User: The target is acireductone dioxygenase from Xylella fastidiosa: MSRLRIFDDHTPNTPFFVSKEQAQITAELHKIGITFERWEATQAIEPGATAEQVMAAYRADIDRLIATHGFKTVDVISIAPDNAKREEMRAKFLEEHFHKEDEVRFFVAGSGLFTVHSGNKVYEIECVKNDLIAIPDGTLHWFDMGAAPYFVAIRFFTEPDGWVGHFTGTDIAQRFPRYIPEGCQSAH

The starting design is an 88-residue minibinder: GNFTFTILQRVISPSGRVYSHEFTNPLDYFLILLKILSEDVKDKEELEEKFKEEVEEAREEKGELSPEELVPILYKVIEEYEEKEESQ

The predicted pose of the binder on its target:
Amino acid sequence: MSRLRIFDDHTPNTPFFVSKEQAQITAELHKIGITFERWEATQAIEPGATAEQVMAAYRADIDRLIATHGFKTVDVISIAPDNAKREEMRAKFLEEHFHKEDEVRFFVAGSGLFTVHSGNKVYEIECVKNDLIAIPDGTLHWFDMGAAPYFVAIRFFTEPDGWVGHFTGTDIAQRFPRYIPEGCQSAH
Amino acid sequence: GNFTFTILQRVISPSGRVYSHEFTNPLDYFLILLKILSEDVKDKEELEEKFKEEVEEAREEKGELSPEELVPILYKVIEEYEEKEESQ
């Protein structure tokens, strides 16, 4: 189940807003220019599946998104808890950064913690299967997959180098809670 | 099981050509980007060699380069060659 927590950016232990209601999550994120939707992830995908398997399974959805939004780059992140590089992978996204292009991220399996820093606030979004999030260029964020990562996400960018992260150099992400999934399993 | 972290990217050039590339290091990806963004450059081999030279010079000074550090090199090399061909 998706969850939004909102913090002042200097009080990482005390959210002033918490919701698991889809309509409330969508409305709060819309205030900062972020689109949050639920899409039907119709193909069964196990985290750790290859990018080729994921793209083949979601080819029709990928092609439709490219055609309707003009995306130039599509990639897949797929990781299971037994991945030998899981700590290295986690560290790669865990610091505050932005992309110079718009990004759409569609979760087709598992879960992760997508956190946005905007207007002196931190928006912590637990994204799960069926969640689609659209993030404008320049949006400050980080992603914590957890110590036992288990998810598959398809990412879309509006330009070929859109996936390149530009790191702010701040340590803000280190001050907020590390991701511990509320449910223990998303393998079903 | 066999563990793989792989980013397979499907990249669409300005002319609409689709490239698919599986990469495990940033330089291989950026060579693909160079090809995509320079479809109209006449001497692609020279462009690729210049890009590799610029990357190597930066590596000698800074060590390994992140993708963020490769982006300015990529666009510098492309822009220089586009200007060269326009002035000729």

How does it sit?

Model: All structures and outcomes here are computed predictions, untested by experiment. The binder's first strand pairs with a target strand, its R10 and I12 making backbone hydrogen bonds to the target's V74 and K72. Binder helices meet the target loop from P160 to F167. In each contact that follows, the binder residue comes first and its target partners after.

User: Q9 hydrogen-bonds to D75, I12 rests against I66 and K72, and K84 has no lasting contact. What does Q9N+I12P+K84E do?

Model: Predicted binding is reduced, and no reliable pose emerges. Proline lacks a backbone NH and may disrupt the strand pairing, though its effect is not isolated.

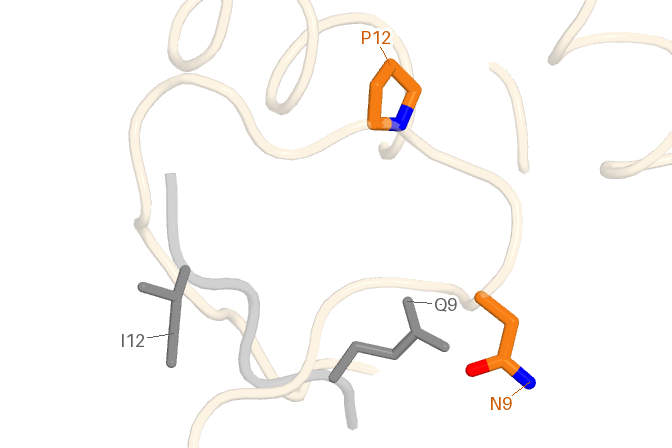
Q9N+I12P, with the old binder overlaid on the new pose, old side chains gray and new ones orange; target residues, blue elsewhere, are too distant to draw. Throughout, dashed lines are the polar contacts of just the one model drawn; the text counts only contacts that most of the models share.

User: And F3S+Q9R+I12V? F3 has no steady partner.

Model: This is expected to enhance affinity and becomes the working design. R9 forms a salt bridge with D75 and reaches W163, V12 keeps the isoleucine's contacts, S3 grazes K85, and F30 now meets W163. The salt bridge plausibly outweighs repulsion from the target's nearby R155, but three mutations share the result.

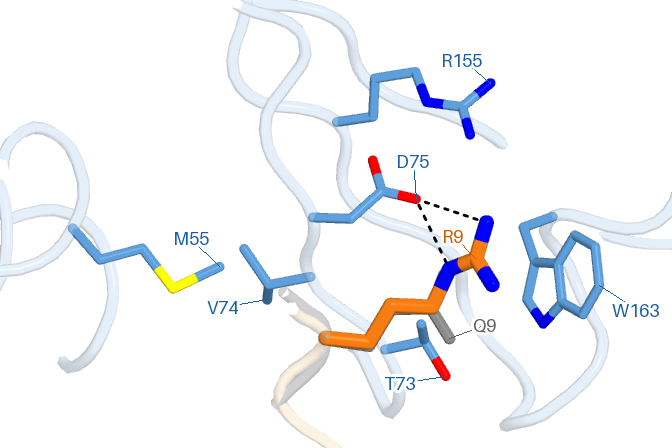
Q9R with target M55, T73, V74, D75, R155 and W163.

User: Besides their backbone pairing, R10 touches M55 and salt-bridges D63, and V12 touches I66 and K72. N2 is free. What about N2D+R10F+V12P?

Model: A large predicted loss, with no dependable placement. Proline again may break the pairing, and phenylalanine cannot replace the salt bridge.

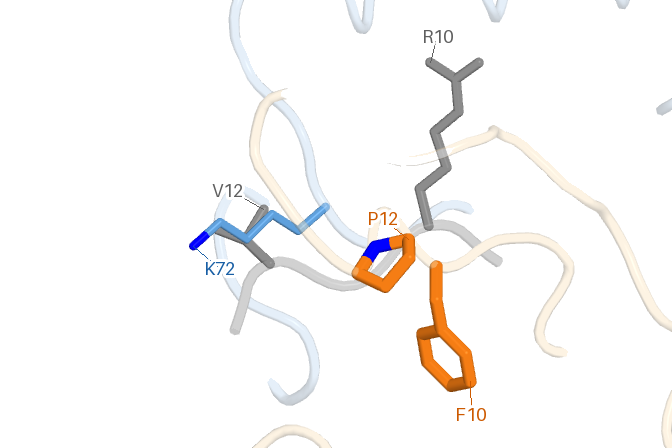
R10F+V12P near target K72, with the old binder overlaid on the new pose.

User: Neither T4 nor I7 holds a contact in the working design. What about T4S+I7V?

Model: Predicted binding is improved, and both are carried forward. S4 only brushes K85 and E88, and V7 has no regular partner, so the contacts do not explain the gain.

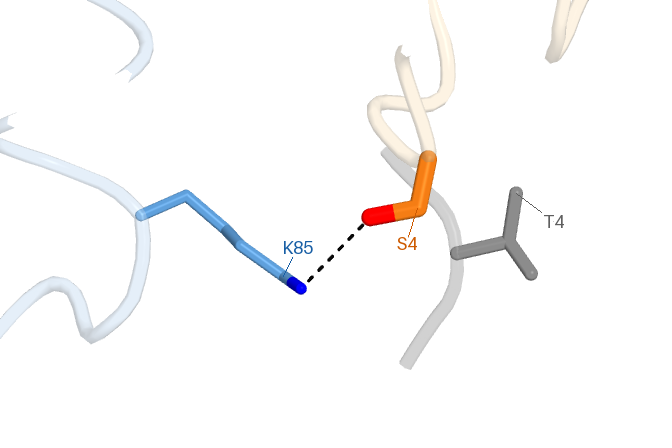
T4S beside target K85.

User: R9 lies against T73, D75 and W163, while Y29 hydrogen-bonds to W163 and the P160 backbone. How does R9N+Y29G fare?

Model: It is expected to reduce affinity sharply, and the pose becomes uncertain. Removing both the charge and the ring probably weakens the hold on strand and loop together.

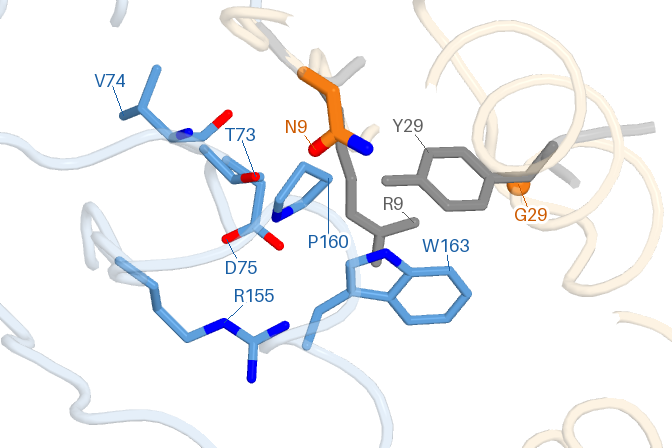
R9N+Y29G with target T73, V74, D75, R155, P160 and W163.

User: S4 brushes K85 and E88, and R9 salt-bridges D75. What about S4V+R9V?

Model: Predicted binding is reduced. V4 loses those contacts, V9 only skims its neighbours, and Y29 loses its hydrogen bond to W163. Short, neutral valine is probably a poor partner for the target's D75.

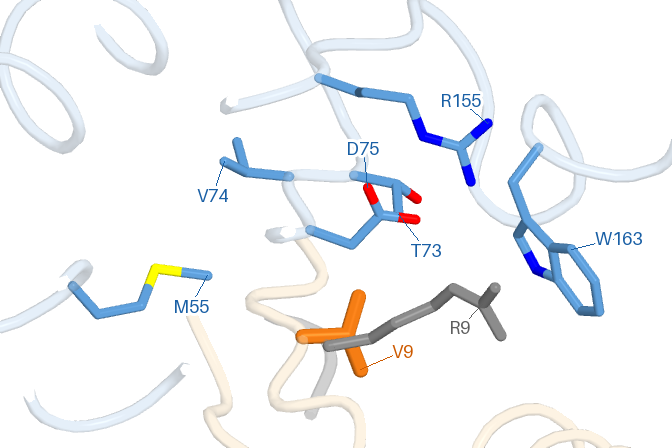
R9V with target M55, T73, V74, D75, R155 and W163.

User: S4N+R9L+R10W+V12D changes those two positions plus the residues paired with V74 and K72. What happens?

Model: The predicted loss is large. The binder shifts: W10 takes over the pairing with K72, L9 moves to P160, N4 meets T50, and D12 is unengaged. Losing both salt bridges may let the strand slip.

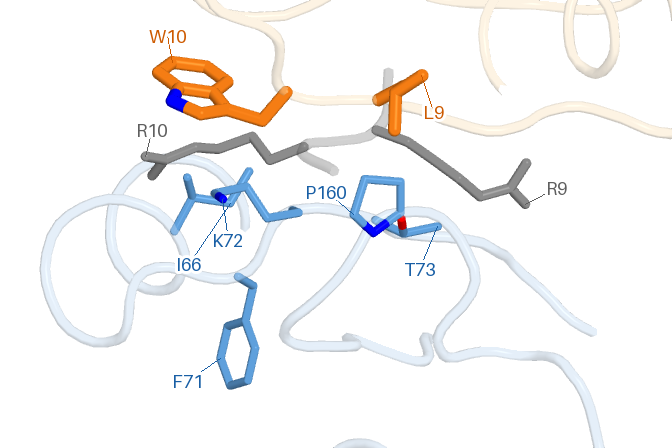
R9L+R10W with target I66, F71, K72, T73 and P160, the old binder overlaid on the new pose.

User: R10 contacts M55 and D63, whereas N2 and I36 have no stable partners. What about N2D+R10Y+I36V?

Model: Predicted binding is essentially unchanged, so the working design stays. Y10 lies against M55 and I62 and retains the backbone pairing. That packing may offset the lost salt bridge.

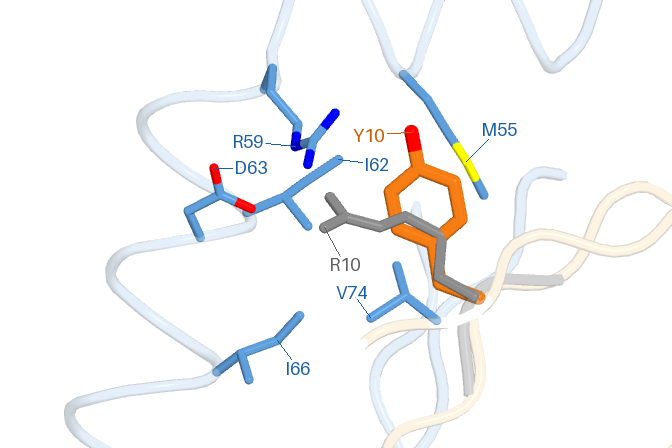
R10Y with target M55, R59, I62, D63, I66 and V74.

User: And N2D+R10Y+P26T+F30L? P26 is free, while F30 leans on W163.

Model: A predicted gain makes this mutant the working design. Y10 nestles against M55, R59 and I62, D2 grazes E88, T26 grazes W163, and L30 loses contact. Comparison with the previous mutant points to P26T, F30L or retaining I36, though the contacts give no clear reason.

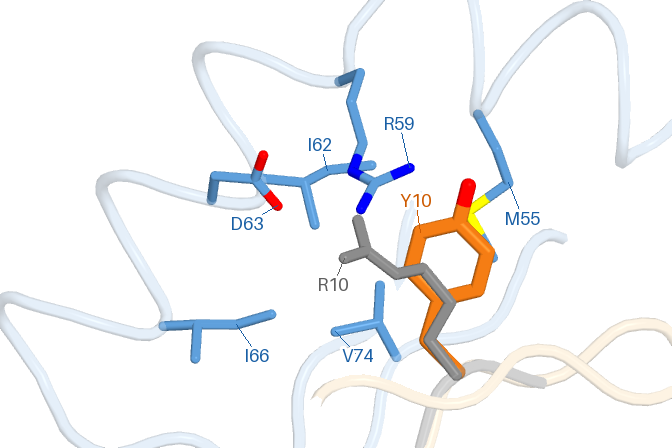
R10Y in this mutant, with target M55, R59, I62, D63, I66 and V74.

User: S3 skims E88, R9 pairs with D75, and Y10 covers M55, R59 and I62. What does S3F+R9L+Y10F do?

Model: Predicted binding is greatly reduced. F10 keeps the ring's contacts and F3 reaches K92 and W163, but L9 retains only T73, and S4 loses its hydrogen bonds to E88. The missing salt bridge and rearranged binder loop are likely contributors.

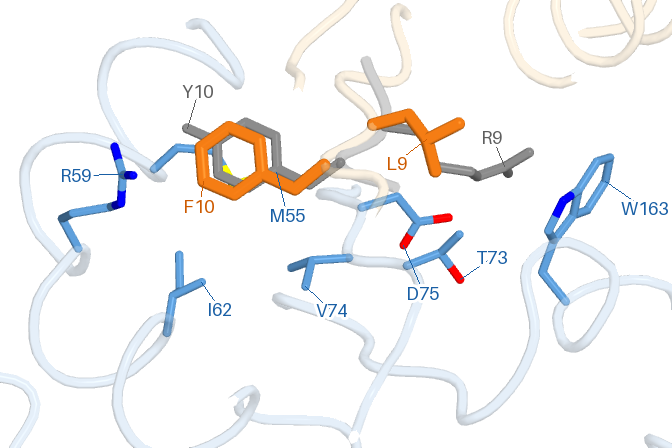
R9L+Y10F with target M55, R59, I62, T73, V74, D75 and W163.

User: P67 sits against W163 and V164, and E82 has no steady contact. What about P67A+E82K?

Model: Expected affinity is about the same, and neither is kept. A67 touches the same pair and K82 stays free, suggesting the proline ring is dispensable.

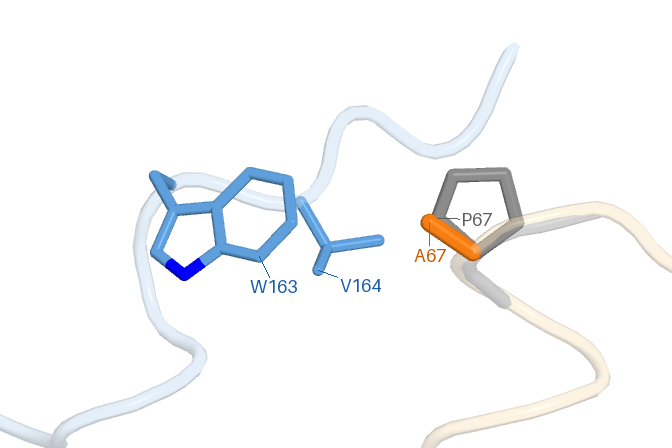
P67A with target W163 and V164.

User: Y75 hydrogen-bonds to D161, while S3, R9 and V12 meet E88, D75 and K72 respectively. How about S3N+R9K+V12L+Y75K?

Model: It is expected to reduce affinity substantially, leaving no trustworthy pose. K9 keeps the charge but lacks arginine's broad hydrogen-bonding group, and K75 removes a ring from the interface. Either could matter, as could the other mutations.

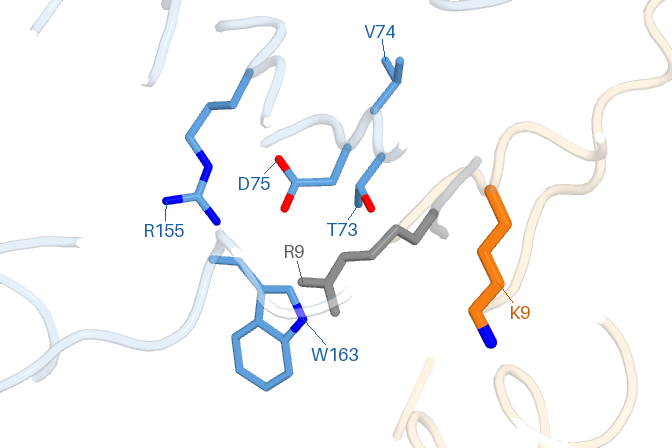
R9K with target T73, V74, D75, R155 and W163.

User: What about Y10F+P67E, changing the ring on M55, R59 and I62 and the proline on W163 and V164?

Model: Predicted binding holds roughly level, so neither is adopted. F10 covers the same patch, suggesting the hydroxyl matters little. E67 gains a salt bridge to K92, perhaps offset by Y29 losing its hydrogen bond to P160.

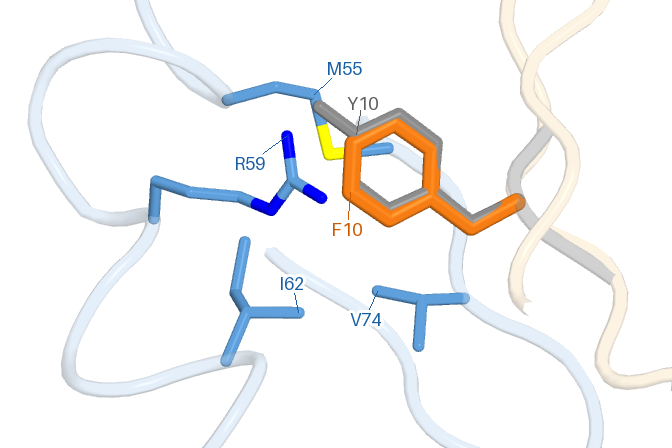
Y10F with target M55, R59, I62 and V74.

User: And R9N+Y10W, replacing that same ring and the arginine paired with D75?

Model: This brings a predicted loss. W10 keeps the packing, and N9 hydrogen-bonds to T73 and the V74 backbone, which probably fails to compensate for the salt bridge.

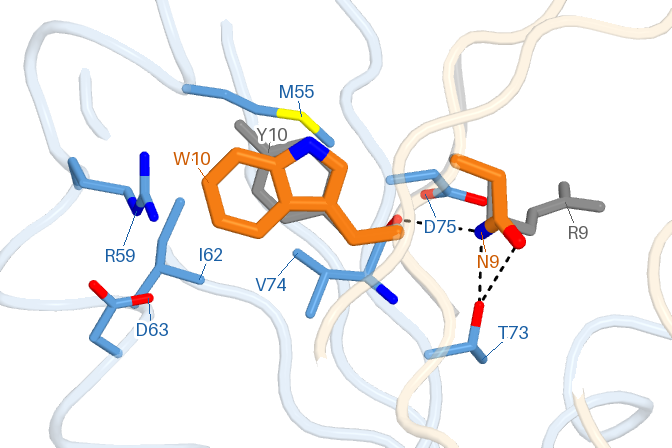
R9N+Y10W with target M55, R59, I62, D63, T73, V74 and D75.

User: D2 grazes E88, L8 touches A51 and E52, L33 touches P160, and P67 meets W163 and V164. What about D2Y+L8F+L33F+P67V?

Model: Predicted binding is strongly reduced, and the binder cannot be placed reliably. The larger rings may crowd sites that suit leucine, but no single mutation can be blamed.

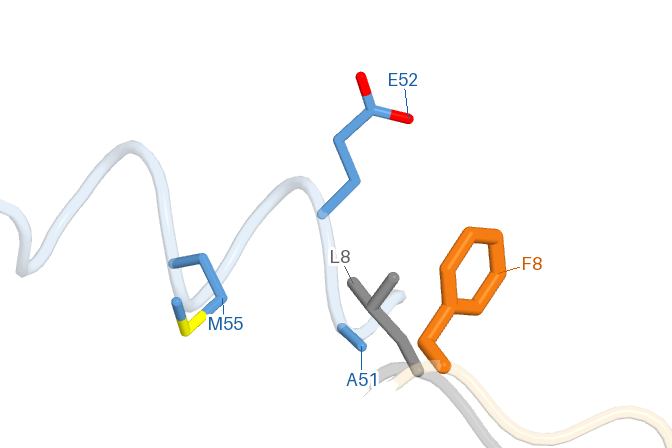
L8F with target A51, E52 and M55.

User: Which design is best overall?

Model: The one carrying N2D+F3S+T4S+I7V+Q9R+R10Y+I12V+P26T+F30L: GDSSFTVLRYVVSPSGRVYSHEFTNTLDYLLILLKILSEDVKDKEELEEKFKEEVEEAREEKGELSPEELVPILYKVIEEYEEKEESQ

Its predicted binding is greatly improved over the start, with moderate confidence in the interface.

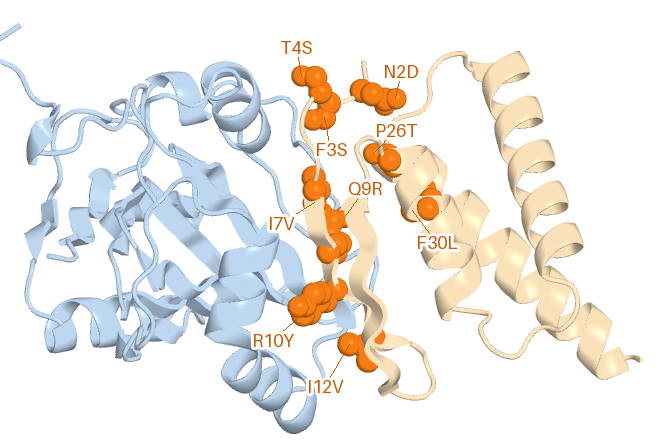
The final complex, with the target pale blue, the binder pale orange and mutated side chains as orange spheres.

User: What does this target want from a binder?

Model: The predictions favor a strand paired with the target's V74 and K72, carrying arginine at binder position 9 for D75, tyrosine or phenylalanine at 10 for M55, R59 and I62, and a compact hydrophobic residue such as valine at 12 for I66. Binder Y29 and Y75 supply rings and hydrogen bonds to the target's P160, D161 and W163, while binder S4 and F5 engage the region around target E88. Binder position 67 appears tolerant of alanine or glutamate.

The predictions disfavor replacing R9, putting proline at 12, removing the rings at 29 or 75, and enlarging L8 and L33, though each warning rests on mutants with several changes.